# A nanobody at the helical face of Cmr5

A tryptophan stands out from a helix of the target, offering a broad ring for nonpolar packing and a ring NH for hydrogen bonding. It belongs to Cmr5, a CRISPR type III-B/RAMP module-associated protein from Bacillota, and the binder built around it is a 122-residue nanobody. Every judgment of binding here is computed from a predicted structure, and none is measured.

Target sequence: MKQVCEKENNKTKTEYRALVRSLPSMIQTNGFAAVIAFLYAKRLKNTPHQKVYQTIFDWLKQQGILNSSDKEFIEAVTKQNRDGYKRMTWETMSLLDWLKRFAEGMIEVEPIKRQEAE

Starting nanobody: QVQLQESGGGLVQPGGSLRLSCAASGFTSGLYIMSWVRQAPGEGREWVSSIMINTDFAYYDDSVKGRFTIARDNVKNTLYLLMDSLKSDDTAVYYCTTERFRSASRGMETVWGQGTQVTVSS

Here is the predicted structure of the unmutated complex.
Amino acid sequence: MKQVCEKENNKTKTEYRALVRSLPSMIQTNGFAAVIAFLYAKRLKNTPHQKVYQTIFDWLKQQGILNSSDKEFIEAVTKQNRDGYKRMTWETMSLLDWLKRFAEGMIEVEPIKRQEAE
Amino acid sequence: QVQLQESGGGLVQPGGSLRLSCAASGFTSGLYIMSWVRQAPGEGREWVSSIMINTDFAYYDDSVKGRFTIARDNVKNTLYLLMDSLKSDDTAVYYCTTERFRSASRGMETVWGQGTQVTVSS
Repeated sequence: MKQVCEKENNKTKTEYRALVRSLPSMIQTNGFAAVIAFLYAKRLKNTPHQKVYQTIFDWLKQQGILNSSDKEFIEAVTKQNRDGYKRMTWETMSLLDWLKRFAEGMIEVEPIKRQEAE
Repeated sequence: QVQLQESGGGLVQPGGSLRLSCAASGFTSGLYIMSWVRQAPGEGREWVSSIMINTDFAYYDDSVKGRFTIARDNVKNTLYLLMDSLKSDDTAVYYCTTERFRSASRGMETVWGQGTQVTVSS
């Protein structure tokens, strides 16, 4: 049974929480591209940096901001014009706020009636 | 539209075990959190556990940590709550929920199931 695995799992969750909490201010201070390069440089298999790096990449492709065929996130970022860069930044900041809430265990418990859209 | 259907509730003795299931239909793409929330009669709703689908990270309320396990079957689009060492305090209706992040401008979408009753009594 996996007491060692549970300890490592908790350490990884703690590092993930800290990373997700710190990224918005790093983006504001250093810029989006610099933060993506930071995540790239620190990515290793099954690390929080790799998980966040991949999550943002997949998200931006899903939003149509990056091409679904792009294979290299850091390269895709450098190809963006000013408007694309701004869109990447805005969507990523919003995504990080949502991820931070989950990583902190702040889950909505009251049913919020979905606004009847349209 | 996503629809959630819980099952697996029932009557169990203290110390017993149950597995709750939440079948999701109406496929949604995107990033989302799936959760279990419970409500005892006359009380407010209490968060139990959540899982972020893309990271496999699971979180638990302190009252269930070590006794409950949240898990997902990616093939069946089914969420589970494995409950061990059940106590009378665990008696409640258990709801499955999803929260999907849509975009910065469109916000979030939340869906609730109908609930399944868990009763722990001697």

Numbering runs sequentially along each chain and follows no antibody scheme. The tryptophan is target Trp98. In the starting model, binder Leu31, Ile33, Met52, Phe101 and Met108 surround it, while binder Glu99 accepts its hydrogen bond. Each design modifies the running best, which is initially this nanobody.

## 1. Leu31 to Phe and Met52 to Leu

Benchmarked against the running best, the variant with Leu31 to Phe and Met52 to Leu ranks lower for predicted binding. Position 31 in CDR1 still meets target Thr55, Trp59, Leu95 and Trp98, and position 52 in CDR2 still meets target Trp98, Leu99 and Phe102. The pose shifts, however, suggesting that one or both new shapes fit less comfortably.

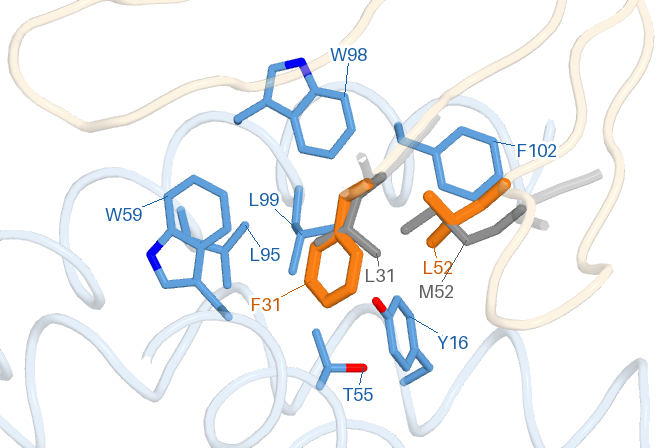
Leu31 to Phe and Met52 to Leu, with old side chains gray, new ones orange and target residues, including Trp59, Trp98 and Phe102, blue. Throughout, dashed lines are the polar contacts of just the one model drawn; some don't hold up in repeat predictions, and the text doesn't count them.

## 2. Met108 to Gln

Between the Met108 to Gln variant and the running best, the variant is predicted to bind tighter. This CDR3 position lies against target Trp98 either way, but the pose moves and binder Trp47 reaches target Gly105. The benefit may come from that reseating, since the local contact is unchanged. Gln108 is carried forward.

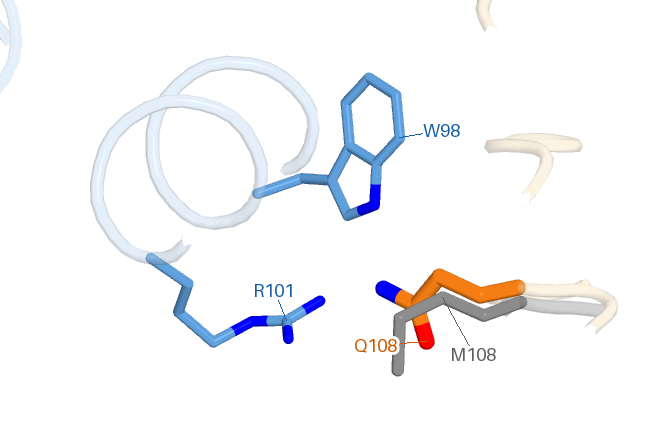
Met108 to Gln beside target Trp98 and Arg101.

## 3. Arg102 to Leu and Ser103 to Gly

Predicted affinity improves after Arg102 to Leu and Ser103 to Gly, both in CDR3. Position 102 gives up a backbone hydrogen bond to target Gln63, and both new residues only graze the surface around target Trp59. Elsewhere, binder Arg45 gains contact with target Glu110. These contacts do not readily explain the gain, though glycine may let the loop relax. Both substitutions are kept.

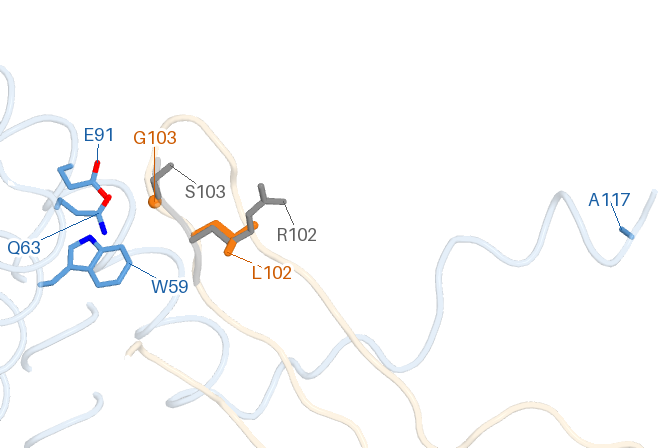
Arg102 to Leu and Ser103 to Gly near target Trp59, Gln63 and Glu91.

## 4. Ile53 to Thr and Thr55 to Val

Taken as a pair, Ile53 to Thr and Thr55 to Val appear to favor binding in the model. In CDR2, position 53 has no lasting target contact before or after. Val55 keeps threonine's contact with target Tyr16 and adds target Phe102, so a methyl in place of a hydroxyl plausibly suits these rings.

Binder Ile33 and Tyr59 also reach target Ile107 and Arg17, respectively, while the new Arg45 contact lapses. Neither substitution can claim the credit alone, and both join the running best.

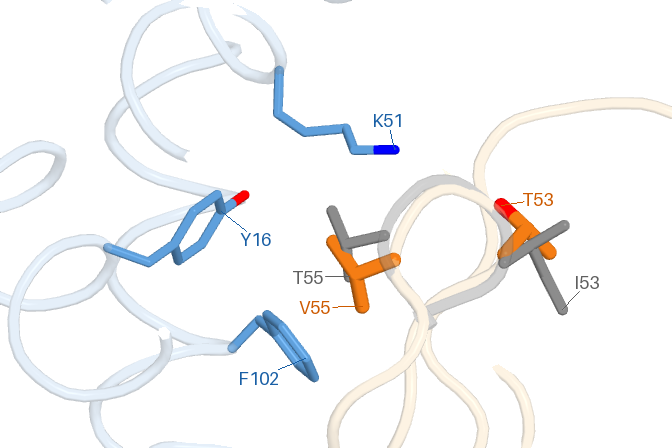
Ile53 to Thr and Thr55 to Val with target Tyr16, Lys51 and Phe102.

## 5. Ser35 to Ile and Ala104 to Trp

Set against the running best, the design with Ser35 to Ile and Ala104 to Trp ranks lower for computed binding. Ile35 in CDR1 settles against target Ile107, which serine only brushes, and Trp104 in CDR3 adds target Ser94 to alanine's partners, Trp90 and Glu91. Yet binder Ile33 leaves target Ile107, and binder Glu99 loses its hydrogen bond to target Trp98. The added bulk may displace more useful interactions.

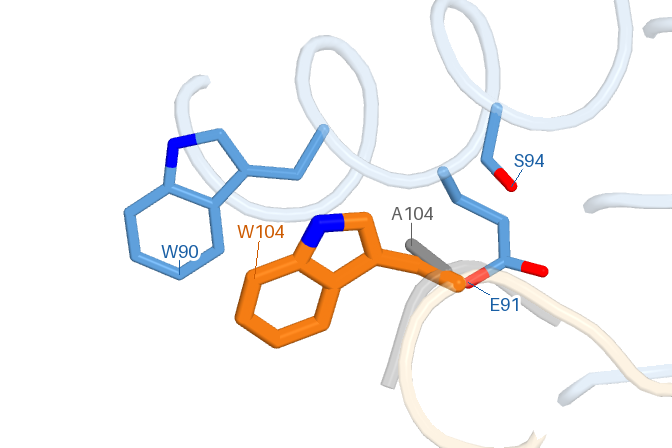
Ala104 to Trp beside target Trp90, Glu91 and Ser94.

## 6. Asn54 to Asp and Glu99 to Leu

With Asn54 to Asp and Glu99 to Leu, the variant is expected to bind more weakly than the running best. Asp54 in CDR2 preserves a hydrogen bond to target Thr55. Leu99 in CDR3 touches target Ile107 but forfeits the hydrogen bond to target Trp98 and a salt bridge with target Arg101. That loss is the likelier cause, even though binder Gln108 takes over the hydrogen bond.

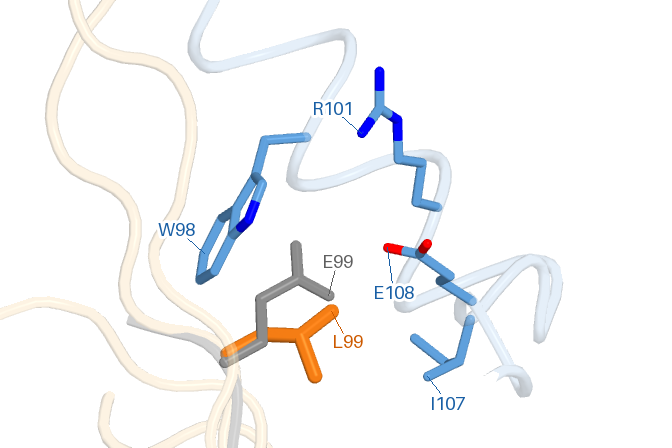
Glu99 to Leu among target Trp98, Arg101 and Ile107.

## 7. Ile33 to Tyr and Ser35 to Met

Modelled affinity falls after Ile33 to Tyr and Ser35 to Met, both in CDR1. Tyr33 retains target Trp98 and Phe102 but releases target Ile107, which Met35 now engages. Much the same surface is covered, so the contacts leave the decline unexplained. The larger side chains may simply fit less well.

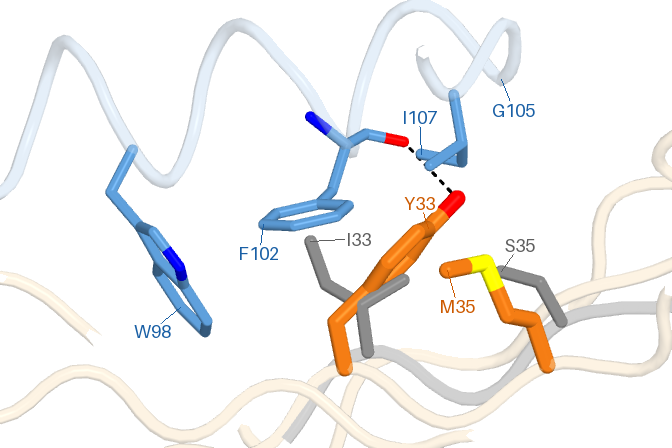
Ile33 to Tyr and Ser35 to Met facing target Trp98, Phe102 and Ile107.

## 8. Leu31 to Ile and Thr110 to Arg

Taken together, Leu31 to Ile and Thr110 to Arg appear to disfavor predicted binding strongly. Arg110 in CDR3 forms a salt bridge and a hydrogen bond with target Glu108, which threonine hardly reaches. Ile31, meanwhile, trades target Trp59 for target Thr55, and binder Ile33, Trp47 and Ser50 all lose packing. The new charge pair apparently cannot offset a disturbed nonpolar core.

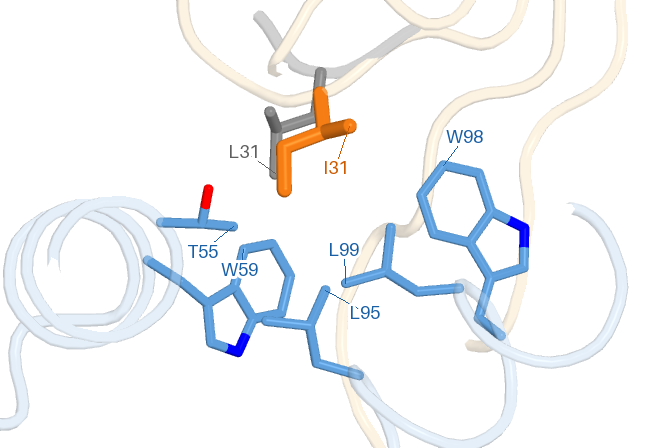
Leu31 to Ile among target Thr55, Trp59 and Trp98.

## 9. Arg100 to Leu and Gly103 to Glu

Benchmarked against the running best, the variant with Arg100 to Leu and Gly103 to Glu ranks far lower for predicted binding. Both original CDR3 residues only skim the target, and the variant cannot be placed reliably, so there are no new contacts to interpret. Repulsion between binder Glu103 and target Glu91 is one conjecture, and an altered loop shape is another.

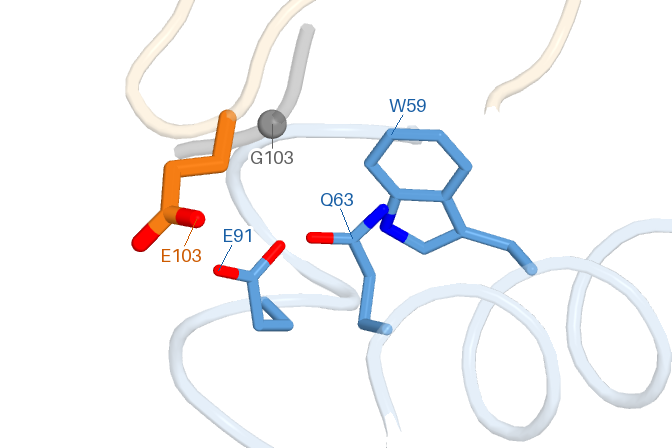
Gly103 to Glu with target Trp59, Gln63 and Glu91.

## 10. Ser35 to Gly and Ile51 to Tyr

The variant with Ser35 to Gly and Ile51 to Tyr is predicted to bind about as well as the running best. Gly35 drops a marginal contact with target Ile107. In CDR2, Ile51 grazes target Phe102 whereas Tyr51 rests on target Val4, and binder Phe57 exchanges target Thr12 for Glu8. These changes seem to matter little or to cancel, and neither substitution is kept.

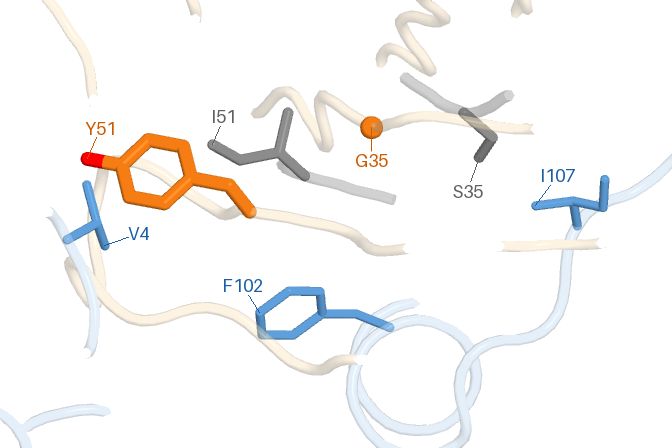
Ser35 to Gly and Ile51 to Tyr with target Val4, Phe102 and Ile107.

## 11. Ser50 to Val and Phe57 to Leu

Computed affinity is reduced after Ser50 to Val and Phe57 to Leu, both in CDR2. Val50 keeps target Phe102 and picks up target Ile107 as binder Ile33 loses it. Leu57 holds target Tyr16 and gains Lys51 but no longer covers Thr12 and Lys13. Binder Val55 also slips off target Phe102. An aromatic ring at position 57 may span that helical surface better.

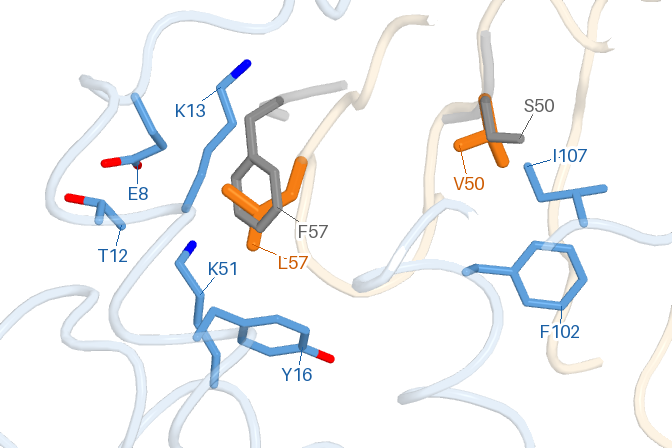
Ser50 to Val and Phe57 to Leu with target Thr12, Lys13, Tyr16 and Phe102.

## 12. Val55 to Asp

Taken on its own, Val55 to Asp appears to disfavor binding in the model. Valine lies against target Tyr16 and Phe102, whereas aspartate scarcely reaches the tyrosine. Binder Tyr59 also loses its hydrogen bond to the backbone of target Lys13 and its contact with target Arg17. A carboxylate is costly to remove from water, which probably makes it a poor match for this aromatic patch.

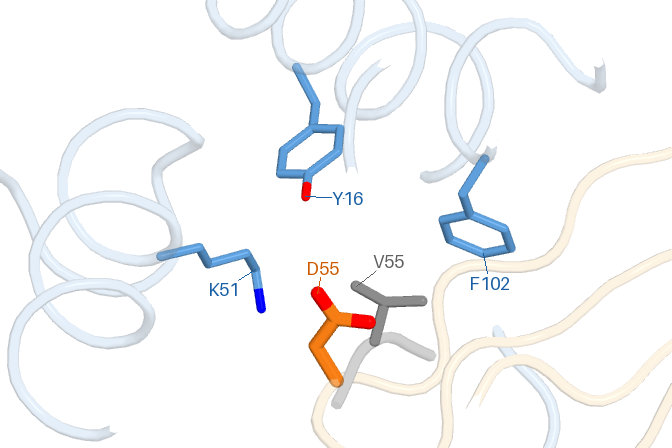
Val55 to Asp near target Tyr16, Lys51 and Phe102.

## 13. Met52 to Leu and Glu99 to Val

Compared with the running best, the design with Met52 to Leu and Glu99 to Val ranks far lower for predicted binding. Leu52 keeps methionine's partners, but Val99 can make neither polar link to target Trp98 and Arg101. Binder Trp47, Val55 and Tyr59 lose contacts too. As in design 6, binder Gln108 bonds to the tryptophan without rescuing the result, which suggests that the salt bridge matters.

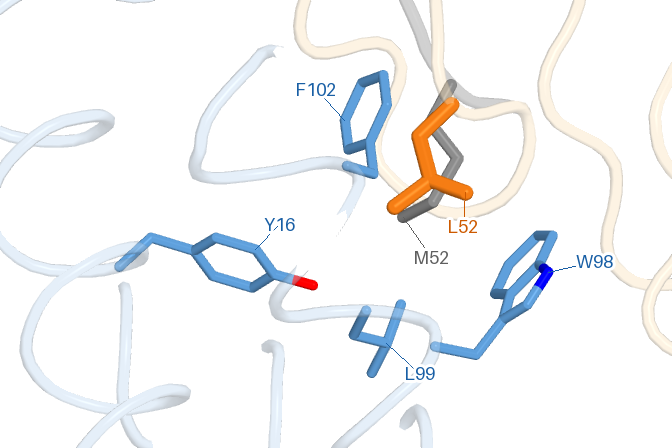
Met52 to Leu beside target Trp98, Leu99 and Phe102.

## 14. Thr110 to Arg

The Thr110 to Arg variant and the running best are expected to bind about equally. Like threonine, arginine stays at the fringe near target Glu108, and the salt bridge of design 8 is absent. The substitution is not kept. Its neutrality points to Ile31, alone or in combination, as the source of that earlier large drop.

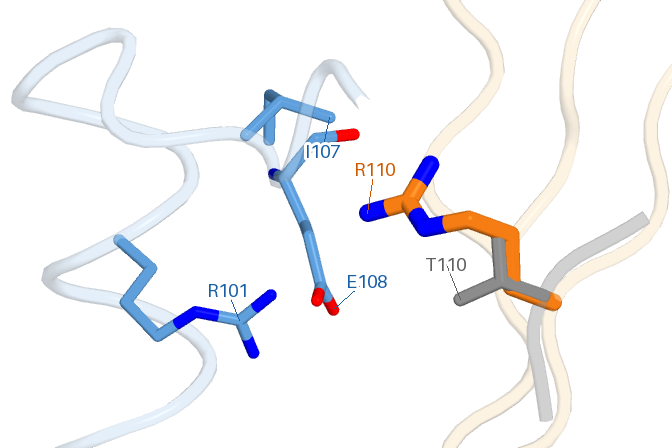
Thr110 to Arg near target Arg101, Ile107 and Glu108.

## 15. Leu31 to Ile and Met52 to Leu

Predicted affinity drops sharply after Leu31 to Ile and Met52 to Leu. Ile31 again loses target Trp59, and Leu52 exchanges target Trp98 for Tyr16. Binder Trp47 and Val55 part from target Gly105 and Phe102, respectively. Both substitutions preserve nonpolar character and approximate size, so the position of branching is the likely difficulty.

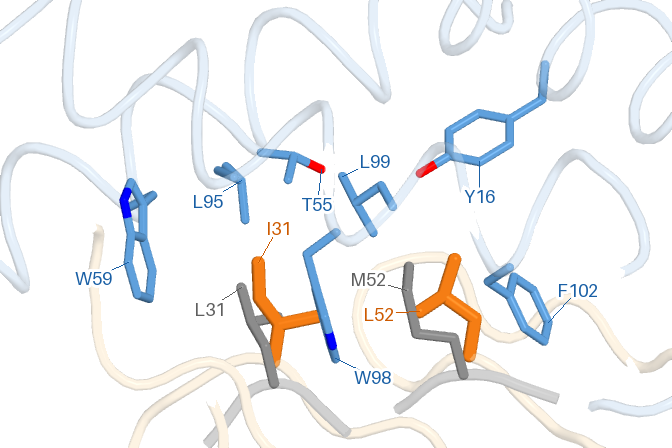
Leu31 to Ile and Met52 to Leu among target Tyr16, Trp59, Trp98 and Phe102.

## 16. Ser35 to Val

By itself, Ser35 to Val appears neutral for modelled binding. Valine turns a glancing contact with target Ile107 into steady packing, with no evident benefit. Together with design 10, this suggests that position 35 tolerates several small residues. The running best keeps serine.

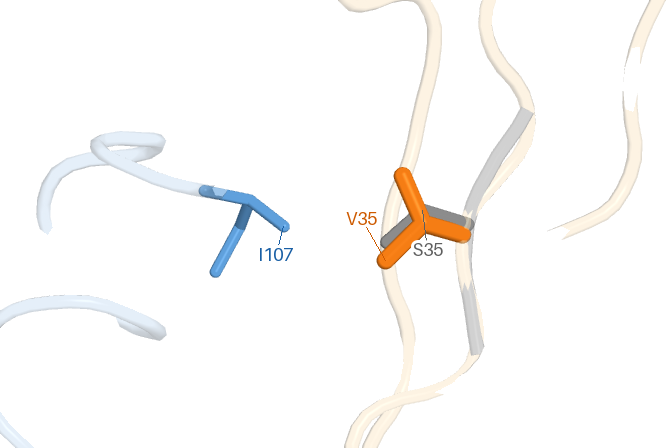
Ser35 to Val beside target Ile107.

## 17. Asn54 to Ser and Ala104 to Gly

Benchmarked against the running best, the variant with Asn54 to Ser and Ala104 to Gly ranks lower for computed binding. The shorter Ser54 loses the hydrogen bond to target Thr55. Gly104 keeps its backbone hydrogen bond to target Glu91 but lacks the methyl that rests on that residue and target Trp90. Either loss could account for the decline.

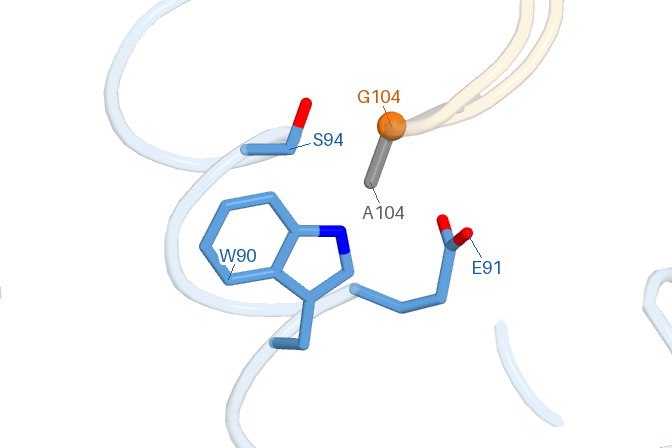
Ala104 to Gly beside target Trp90, Glu91 and Ser94.

## 18. Leu31 to Phe and Asn54 to Trp

With Leu31 to Phe and Asn54 to Trp, the variant is predicted to bind more weakly than the running best. Phe31 adds target Thr55 and Asp58. Trp54 moves its hydrogen bond from target Thr55 to Tyr16 and lies against target Thr55, Trp98 and Leu99. The pose shifts, and binder Ile33, Ser50 and Met52 each lose packing, as though the large rings push established partners aside.

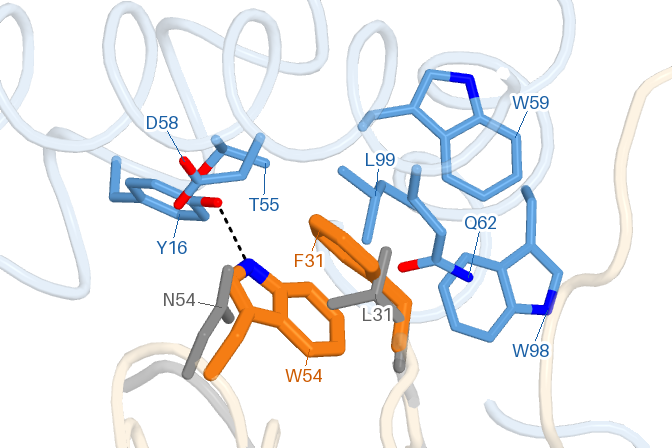
Leu31 to Phe and Asn54 to Trp among target Tyr16, Thr55, Trp59 and Trp98.

## The best design

Design 4 is the overall best. It carries Ile53 to Thr, Thr55 to Val, Arg102 to Leu, Ser103 to Gly and Met108 to Gln. It ranks far above the start for predicted binding, and its interface is modelled with confidence.

Final sequence: QVQLQESGGGLVQPGGSLRLSCAASGFTSGLYIMSWVRQAPGEGREWVSSIMTNVDFAYYDDSVKGRFTIARDNVKNTLYLLMDSLKSDDTAVYYCTTERFLGASRGQETVWGQGTQVTVSS

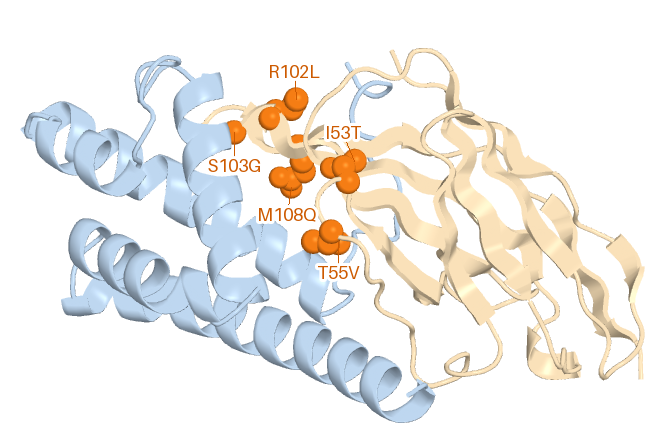
The whole final complex, with the target pale blue, the binder pale orange and side chains that differ from the start as orange spheres.

## What Cmr5 wants from a binder

The predictions favor closely fitted nonpolar side chains over target Trp59, Trp98 and Phe102, supplied by binder Leu31, Ile33, Met52 and the never-varied Phe101. Beside target Tyr16, they favor a small nonpolar residue at binder position 55 and probably an aromatic ring at 57.

Among polar contacts, the preferred arrangement has binder Glu99 linking target Trp98 and Arg101, and binder Asn54 bonding to target Thr55. CDR3 fares best with Leu102, Gly103, Ala104 and Gln108. Most of these preferences rest on paired substitutions, so the isolated results at positions 55 and 108 are the firmest.

The predictions argue against aspartate at binder position 55, a nonpolar residue at 99, altered branching at 31 or 52, and added bulk that displaces existing packing. On this surface, they favor a new contact only when the fit around the target's aromatic residues is preserved.